Biochemist: The target is eukaryotic translation initiation factor 1b: MSTIQNLQSFDPFADATKGDDLLPAGTEDYIHIRIQQRNGRKTLTTVQGIADDYDKKKLVKAFKKKFACNGTVIEHPEYGEVIQLQGDQRKNICQFLLEVGIVKEEQLKVHGF

The starting antibody Fv is: VH: QVQLVQSGAEVKKPGSSVKVSCKASGGTLSESKVSWVRQAPGQGLEWMGWILQIIDTANYAQKFQGRVIITADESSNTAYMELNSLKSEDTAVYYCAKQIAIRDSDSGEFLGPALGIWGQGTMVTVSS VL: DIVLTQTPLSLPVSLGDQASISCRSSQSLVDSLGNTYLHWYLQKPGQSPKLLIYKASNRFSGVPDRFSGSGSGTDFTLKISRVEAEDLGVYFCSQDINHDSITFGAGTKLELK

Predicted complex (target, then binder):
């Protein structure tokens, strides 16, 4: 059973890897899609590991339009550019990325299901 | 049903450029990859690159990097391939091909992308 | 680059014959989930290519059941159980295991004896 998600001040990754998120960052060439639930705040979805050849700001623009949500690109000291979207967008992100053909199913690791 | 219609045949001199258009009807191009593939007379198929307009991204085969520019115009639902510094070996039929999402008809499960819709081809002849 | 080698390059047949076309890849086309990224196209005389088989063995919509694809890893076969006149043309295999590029085999011309 995944551990209960804990609220973090700003670092979306501080406790996101507990429970079924135990894979160390950078040990696999995966795209990690994670959910973070904050006490008293809306759920966030993060997307880590999309290839550097893709402009994450353009991706966020497309996600915001398609999913009708807020979103931004954040810079993480270890993981680099990470996409952050408002709400639980895990299913929407996977569907979009597979259908437009910029990722393969084997590359996707969805956490917190 | 999506159809792709390409611009007409062209005859070009070495060193010039060509821009081939690919217009879609019955659906949009912006949310799927549009590839360009060429075929020299009597030869096989050679992939040149694709564009995915929704994220404003194009990717090119290394052989054509620096000579090919693939673009799209959402308002006209048209993709373009421009090939610069033409040589006689660039004589070929140029195809556009749209990626489709194949799904299981019963479950709706995504089975994968494939180049399922092709334009009619555009002959480009490069001769001195 | 991944190289696809088709054999034979020319396959003379009589109508009603069984035909078999081979495609060999320089690298495995199977991912960690078992998905196979090998596809077959038919180009009839004077026409653009048309998708015939996707993911090694799946017939595209409208493709008769006399066409079958098989194989895994690096070795793939397209079979036509009973050749008809409309089947004449050039068959290409293709691969897209890396989502950012496509390569094609050289083609196999199926023609009347």
């Amino acid at each position: 059973m995944s551990t209960i998600q804990n609220l973090q001040s700003f670092d979306p990754f501080a406790d996101a890897t507990k429970g079924d998120d135990l894979l160390p960052a950078g040990t696999e060439d995966y795209i990690h899609i994670r959910i973070q639930q904050r006490n008293g705040r809306k759920t966030l979805t993060t997307v880590q590991g999309i290839a550097d050849d893709y402009d994450k700001k353009k991706l966020v623009k497309a996600f915001k339009k398609k999913f009708a949500c807020n979103g931004t690109v954040i810079e993480h000291p270890e993981y680099g550019e990470v996409i952050q979207l408002q709400g639980d967008q895990r299913k929407n992100i996977c569907q979009f990325l597979l259908e437009v053909g910029i990722v393969k199913e084997e590359q996707l690791k969805v956490h917190g299901f | 049903q999506v159809q792709l219609v390409q611009s007409g045949a062209e005859v070009k001199k070495p060193g010039s450029s060509v821009k081939v258009s690919c217009k879609a009807s019955g659906g949009t191009l912006s949310e799927s990859k549009v590839s360009w593939v060429r075929q020299a007379p009597g030869q096989g198929l050679e992939w040149m690159g694709w564009i995915l307009q929704i994220i404003d991204t194009a990717n090119y085969a290394q052989k054509f990097q620096g000579r090919v520019i693939i673009t799209a115009d959402e308002s006209s639902n048209t993709a373009y391939m421009e090939l610069n510094s033409l040589k006689s070996e660039d004589t070929a039929v140029y195809y556009c091909a749209k990626q489709i999402a194949i799904r299981d008809s019963d479950s709706g499960e995504f089975l994968g992308p494939a180049l399922g819709i092709w334009g009619q081809g555009t002959m480009v002849t490069v001769s001195s | 680059d991944i190289v696809l080698t088709q054999t034979p390059l020319s396959l003379p047949v009589s109508l009603g014959d069984q035909a078999s076309i081979s495609c060999r890849s320089s690298q495995s086309l199977v991912d960690s989930l078992g998905n196979t990224y090998l596809h077959w196209y038919l180009q009839k005389p004077g026409q653009s290519p048309k998708l015939l088989i996707y993911k090694a063995s799946n017939r595209f919509s409208g493709v008769p059941d006399r066409f079958s694809g098989s194989g895994s890893g690096t070795d793939f076969t397209l079979k036509i159980s009973r050749v008809e006149a409309e089947d004449l043309g050039v068959y290409f295999c293709s691969q897209d295991i890396n989502h950012d590029s496509i390569t094609f085999g050289a083609g196999t011309k199926l023609e009347l004896k």

Structural biologist: All the structures and binding outcomes here come from computation, and none from measurement.

Biochemist: Numbering sequentially along each chain, what happens when heavy glutamine 99 goes to aspartate?

Structural biologist: Heavy Gln99, in CDR-H3, hydrogen-bonds to the backbone of target Glu99 and Val100. By the model, this design is far less likely to bind than the start, our reference, and has no reliable pose. Aspartate is shorter, cannot donate hydrogen bonds and brings negative charge near target Glu99, any of which could hurt.

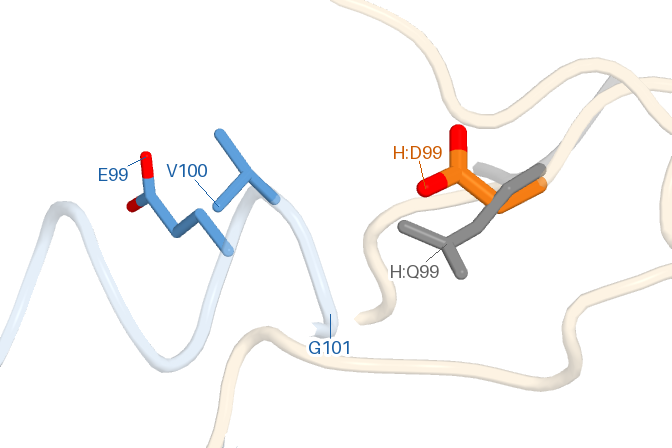
Heavy glutamine 99 to aspartate, overlaid on the earlier pose by target Glu99, Val100 and Gly101, with the old side chain gray, the new orange and the target blue. These views use one predicted model apiece and draw its polar contacts as dashes; the text counts only contacts that most of the models share.

Biochemist: How about heavy phenylalanine 110 to serine with light histidine 99 to asparagine?

Structural biologist: Heavy Phe110 rests on target Leu98 and Glu99. Light His99 hydrogen-bonds to target Tyr54 and the Ile102 backbone, and packs against Ile102. The pair is far less likely to bind, by the model, and no convincing complex forms. Replacing both rings with small polar groups probably costs packing, though the blame cannot be divided.

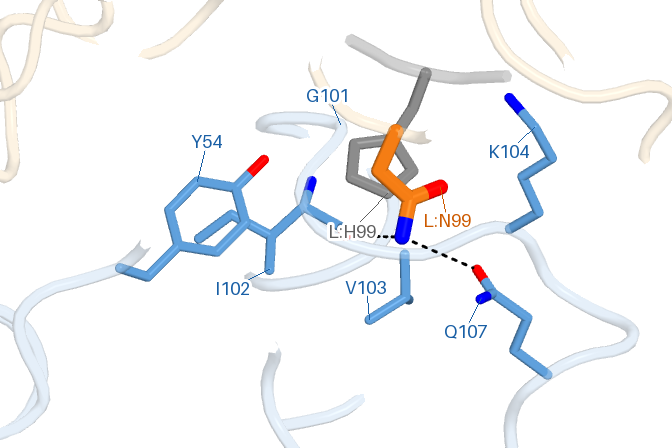
Light histidine 99 to asparagine, near target Tyr54, Ile102 and Lys104.

Biochemist: And heavy lysine 33 to alanine, arginine 103 to phenylalanine and phenylalanine 110 to aspartate, plus light leucine 33 to lysine?

Structural biologist: Heavy Lys33 hydrogen-bonds to the target's Gly101 backbone, Arg103 forms a salt bridge with target Glu99, and Phe110 covers target Leu98 and Glu99. Light Leu33 lies against target Glu105 and Glu106. The model makes binding far less likely and cannot place the antibody confidently. Trading a positive charge for a negative one around target Glu99 is a plausible cause.

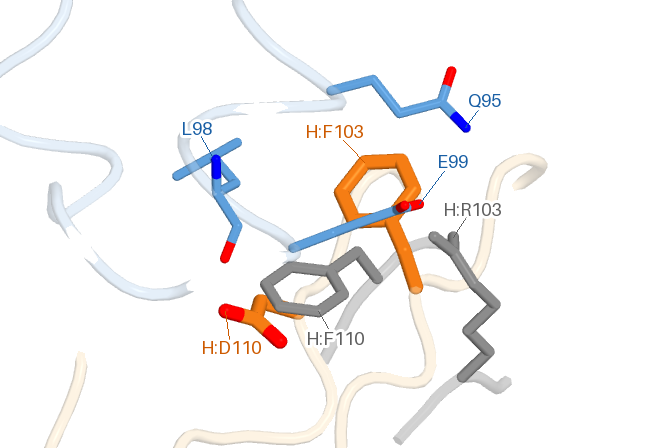
Heavy arginine 103 to phenylalanine and phenylalanine 110 to aspartate, overlaid on the earlier pose by target Gln95, Leu98 and Glu99.

Biochemist: What about heavy isoleucine 54 to proline and aspartate 56 to isoleucine, with light leucine 33 to methionine and isoleucine 97 to leucine?

Structural biologist: Heavy Ile54 touches target Phe96, while Asp56 makes a salt bridge and a backbone hydrogen bond with target Lys58. Light Leu33 meets target Glu105 and Glu106, and the light Ile97 backbone bonds to target Lys104. Binding is far less likely by the model, with the pose uncertain. Proline may distort CDR-H2, and isoleucine cannot pair with a lysine's charge, but neither swap is isolated.

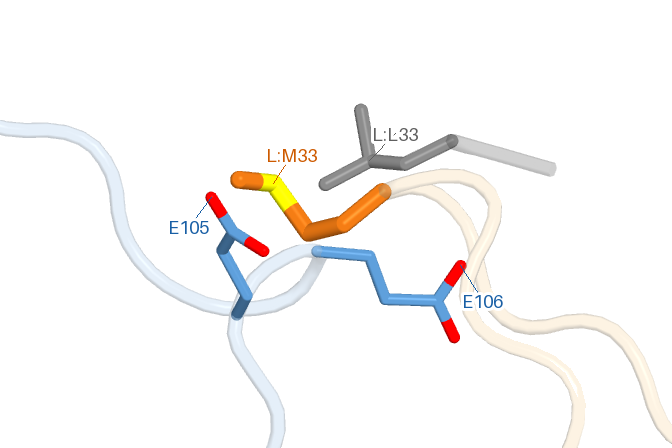
Light leucine 33 to methionine, overlaid on the earlier pose by target Glu105 and Glu106.

Biochemist: Take heavy aspartate 56 to glutamate alone.

Structural biologist: That is the CDR-H2 acid paired with target Lys58. This design is more likely to bind, by the model, and becomes the reference. Heavy Glu56 keeps the packing and backbone bond to Lys58, but its salt bridge goes to target Lys61. Heavy Glu74 also gains one with target Lys65. The longer acid probably reaches this lysine-rich surface more easily.

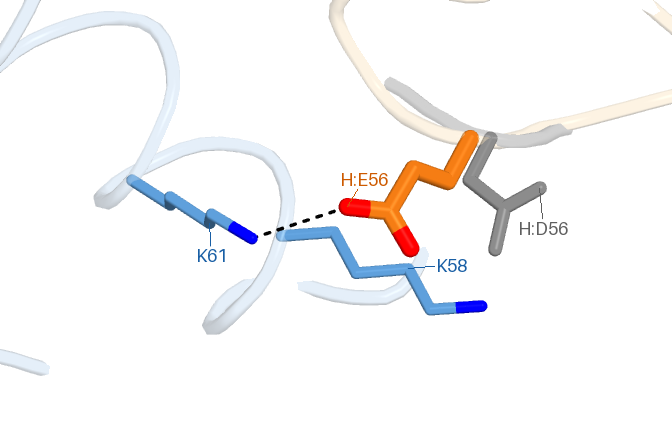
Heavy aspartate 56 to glutamate, with target Lys58 and Lys61.

Biochemist: What of heavy alanine 58 to isoleucine and phenylalanine 110 to valine?

Structural biologist: Heavy Ala58 has no lasting target contact, and Phe110 lies on target Leu98 and Glu99. By the model, the design is less likely to bind. Neither new residue holds steady contact, so the smaller valine may fall short of the target in this setting.

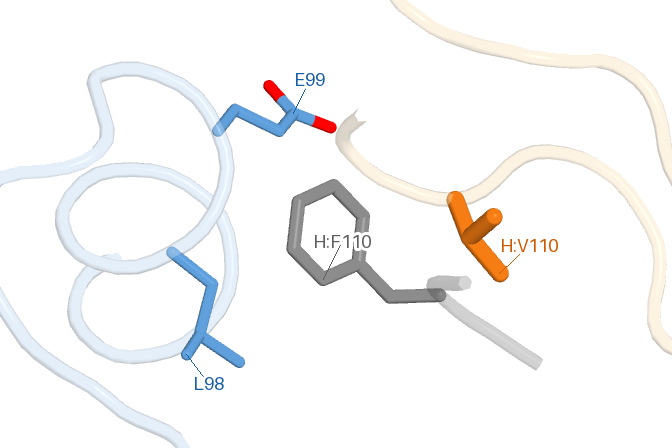
Heavy phenylalanine 110 to valine, with target Leu98 and Glu99.

Biochemist: Suppose we combine heavy glutamate 56 to threonine and arginine 103 to lysine with light aspartate 31 to serine and leucine 33 to methionine.

Structural biologist: Heavy Glu56 engages target Lys58 and Lys61, and Arg103 pairs with target Glu99. Light Asp31 sits near the like charge of target Glu106, and Leu33 contacts target Glu105 and Glu106. The result is far less likely to bind, by the model.

Heavy Lys103 keeps the salt bridge, light Ser31 hydrogen-bonds to Glu106, and light Met33 packs against target Tyr30 and Glu106. But heavy Thr56 only grazes Lys58, and heavy-chain packing on target Lys66 and Phe96 disappears. Those losses may outweigh the relieved repulsion.

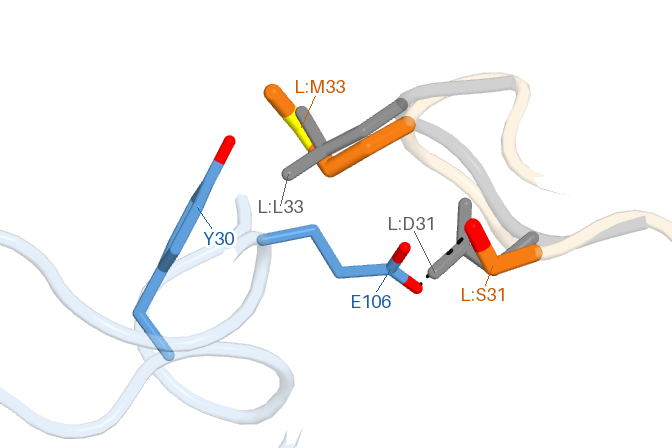
Light leucine 33 to methionine and aspartate 31 to serine, with target Tyr30 and Glu106 and the old binder overlaid on the new pose.

Biochemist: And heavy alanine 101 to serine?

Structural biologist: Heavy Ala101, in CDR-H3, makes no consistent target contact. The model rates the design less likely to bind. Serine adds no steady contact, while heavy Glu31 loses packing on target Lys66, and heavy Ile54 on target Ala62 and Lys66. The local contacts don't explain these distant changes.

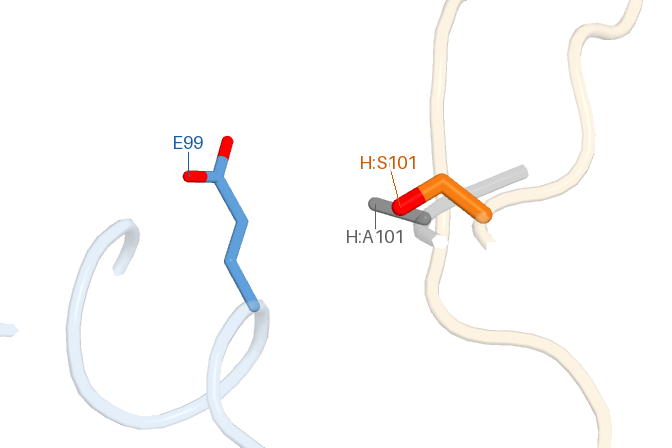
Heavy alanine 101 to serine, near target Glu99.

Biochemist: How does heavy alanine 101 to asparagine fare alongside arginine 103 to methionine?

Structural biologist: Heavy Ala101 lacks a steady partner, whereas Arg103 bridges to target Glu99. Binding becomes far less likely, by the model, and no dependable pose emerges. Methionine cannot form that salt bridge, and position 101 may tolerate polar groups poorly.

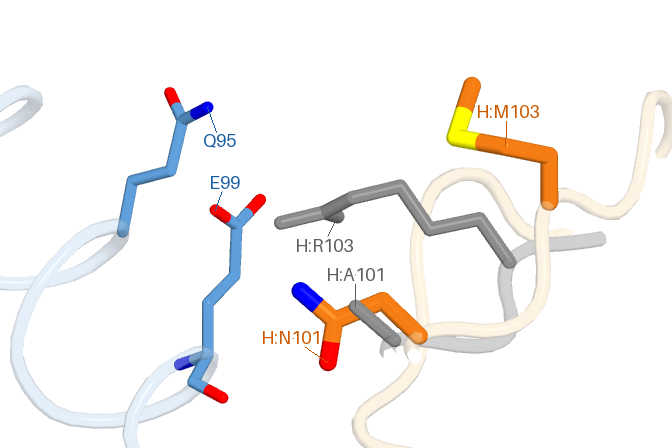
Heavy arginine 103 to methionine and alanine 101 to asparagine, overlaid on the earlier pose by target Gln95 and Glu99.

Biochemist: What about heavy phenylalanine 110 to tryptophan with light leucine 33 to alanine?

Structural biologist: Heavy Phe110 contacts target Leu98 and Glu99, and light Leu33 contacts target Glu105 and Glu106. By the model, this one is far less likely to bind, with no trustworthy placement. Tryptophan could be too bulky, alanine too small, or both.

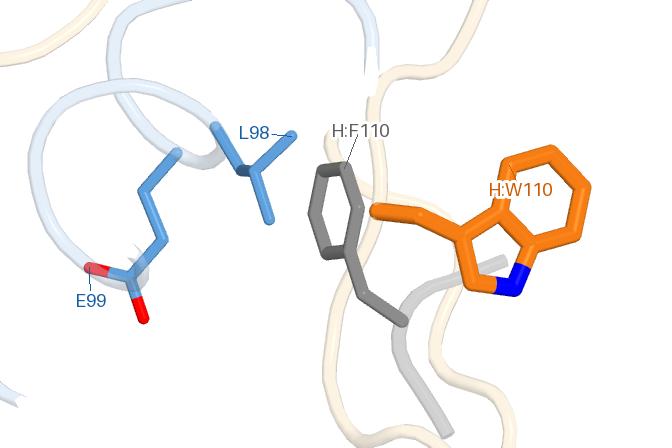
Heavy phenylalanine 110 to tryptophan, with target Leu98 and Glu99.

Biochemist: Consider heavy tryptophan 50 to leucine and glutamate 56 to threonine.

Structural biologist: Heavy Trp50 brushes target Tyr54, and Glu56 holds target Lys58 and Lys61. The model finds binding far less likely and settles on no clear pose. Removing the acid again accompanies a large drop, although losing tryptophan's bulk could also unsettle CDR-H2.

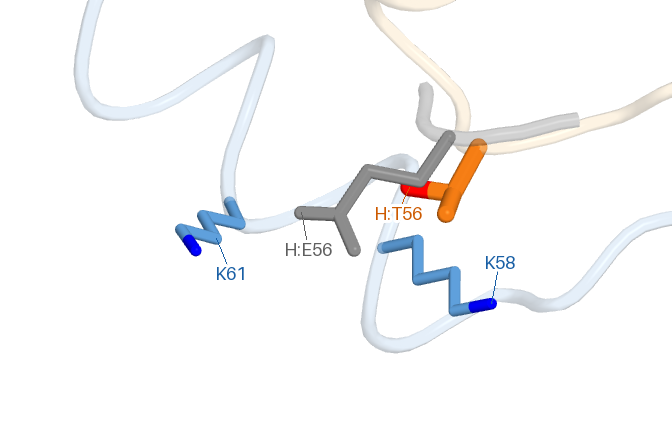
Heavy glutamate 56 to threonine, overlaid on the earlier pose by target Lys58 and Lys61.

Biochemist: And heavy threonine 57 to alanine, alanine 58 to isoleucine, phenylalanine 110 to valine and proline 113 to threonine?

Structural biologist: Heavy Thr57 leans on target Tyr54, Ala58 has no steady contact, Phe110 covers target Leu98 and Glu99, and Pro113 skims Leu98. This design is more likely to bind, by the model, so all four swaps enter the reference.

Heavy Ala57 retains Tyr54, Ile58 still has no partner, Val110 now reaches Leu98 and Glu99, and Thr113 lightly touches both. Light His99 gains contacts with target Val103 and Lys104, though the salt bridges to target Lys61 and Lys65 go. Since Ile58 and Val110 do worse by themselves, the swaps at 57 or 113 make the difference. Perhaps removing proline lets CDR-H3 seat the valine.

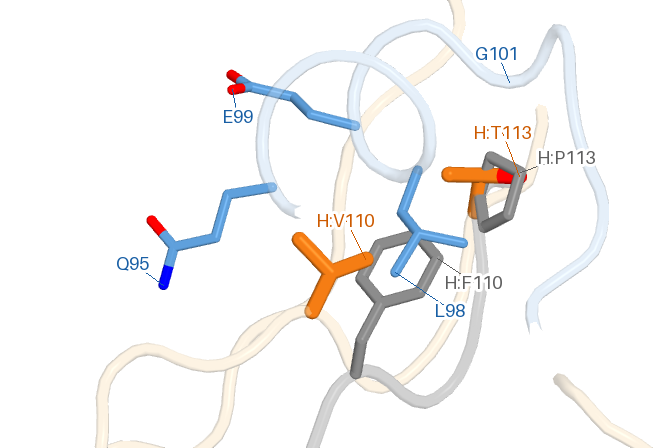
Heavy phenylalanine 110 to valine and proline 113 to threonine, with target Gln95, Leu98, Glu99 and Gly101.

Biochemist: What happens with heavy isoleucine 55 to alanine and light tyrosine 37 to tryptophan?

Structural biologist: Heavy Ile55 nestles among target Tyr54, Leu59 and Ile102, and light Tyr37 lies against target Lys104. Together they leave the design less likely to bind, by the model. Light Trp37 keeps its contact. Heavy Ala55 gains a backbone bond to target Asp55 but loses Ile102, and heavy Glu56 ends up near Asp55's like charge. Light Asn35 also loses its hydrogen bond to target Glu105. Alanine may underfill the hydrophobic patch, though the tryptophan could contribute.

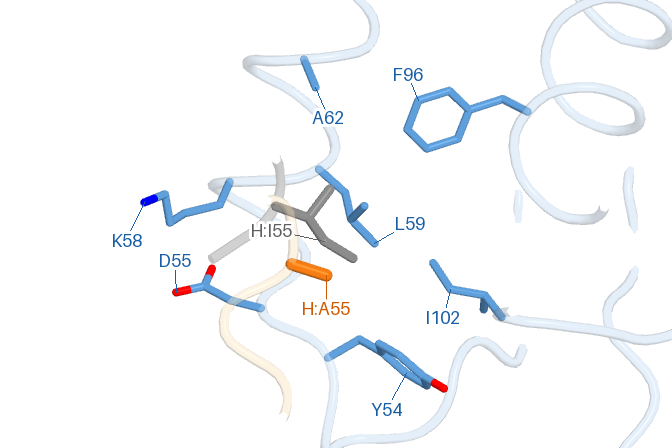
Heavy isoleucine 55 to alanine, with target Tyr54, Asp55, Leu59 and Ile102.

Biochemist: How about heavy alanine 114 to valine with light histidine 99 to proline?

Structural biologist: Heavy Ala114 has no regular target contact. Light His99 now touches target Gly101, Val103 and Lys104, hydrogen-bonding to the Val103 backbone. By the model, the design is more likely to bind, and it becomes the reference.

Light Pro99 packs against target Ile102, Val103 and Lys104, while heavy Val114 still has no steady contact. Heavy Glu109 gains a salt bridge with target Lys91 and Thr113 packs on target Glu99, although heavy Gln99 loses its bond to target Val100. Proline's nonpolar ring may suit this loop, or valine may reshape CDR-H3.

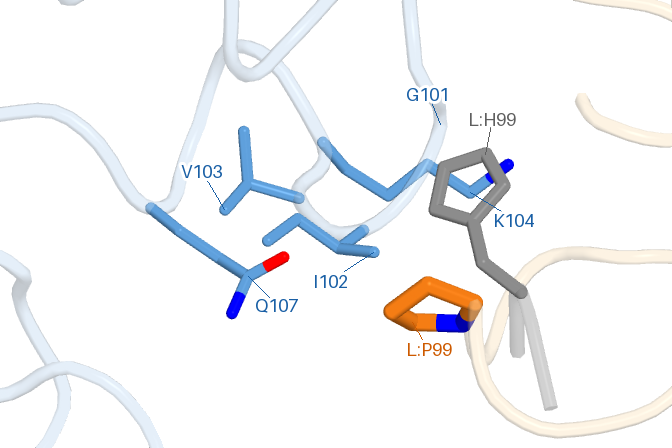
Light histidine 99 to proline, with target Gly101, Ile102, Val103, Lys104 and Gln107.

Biochemist: Which design is best overall?

Structural biologist: That one, which is far more likely to bind than the start, by the model, and has a confidently predicted interface. It carries heavy Glu56, Ala57, Ile58, Val110, Thr113 and Val114, plus light Pro99: VH: QVQLVQSGAEVKKPGSSVKVSCKASGGTLSESKVSWVRQAPGQGLEWMGWILQIIEAINYAQKFQGRVIITADESSNTAYMELNSLKSEDTAVYYCAKQIAIRDSDSGEVLGTVLGIWGQGTMVTVSS VL: DIVLTQTPLSLPVSLGDQASISCRSSQSLVDSLGNTYLHWYLQKPGQSPKLLIYKASNRFSGVPDRFSGSGSGTDFTLKISRVEAEDLGVYFCSQDINPDSITFGAGTKLELK

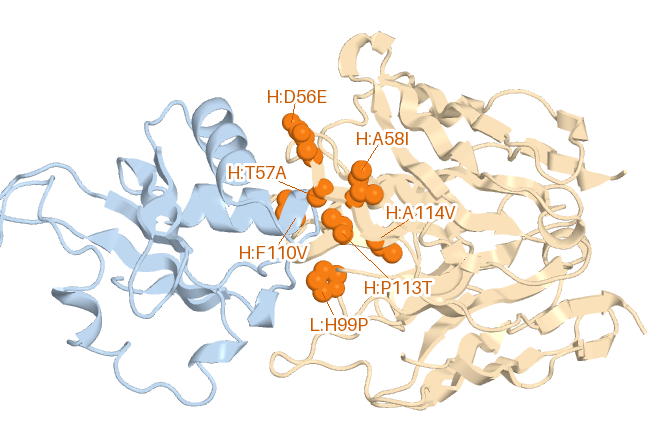
The final complex, with the target pale blue, the binder pale orange and the changed side chains as orange spheres.

Biochemist: So what does this target want from a binder?

Structural biologist: The predictions favor a hydrophobic center bordered by complementary charges. Heavy Leu52, Ile54 and Ile55 cover target Val100, Phe96, Leu59 and Ile102, with heavy Trp50 and Ala57 against target Tyr54. Heavy 110 suits a hydrophobic residue on target Leu98, with valine favored only alongside the swaps at 57 and 113. Light Pro99, Tyr37 and Leu33 pack along the target from Ile102 to Glu106.

Around these, acids at heavy 31, 56 and 109 meet target Lys66, Lys58 and Lys91, with glutamate preferred to aspartate at 56. Heavy Arg103 pairs with target Glu99, and heavy Lys33 donates a hydrogen bond to the target's Gly101 backbone.

Single swaps argue against aspartate at heavy 99 and serine at heavy 101. Less certainly, because the swaps come in groups, the predictions disfavor removing the charge at heavy 56 or 103, shrinking heavy Ile55, and putting a polar residue at heavy 110.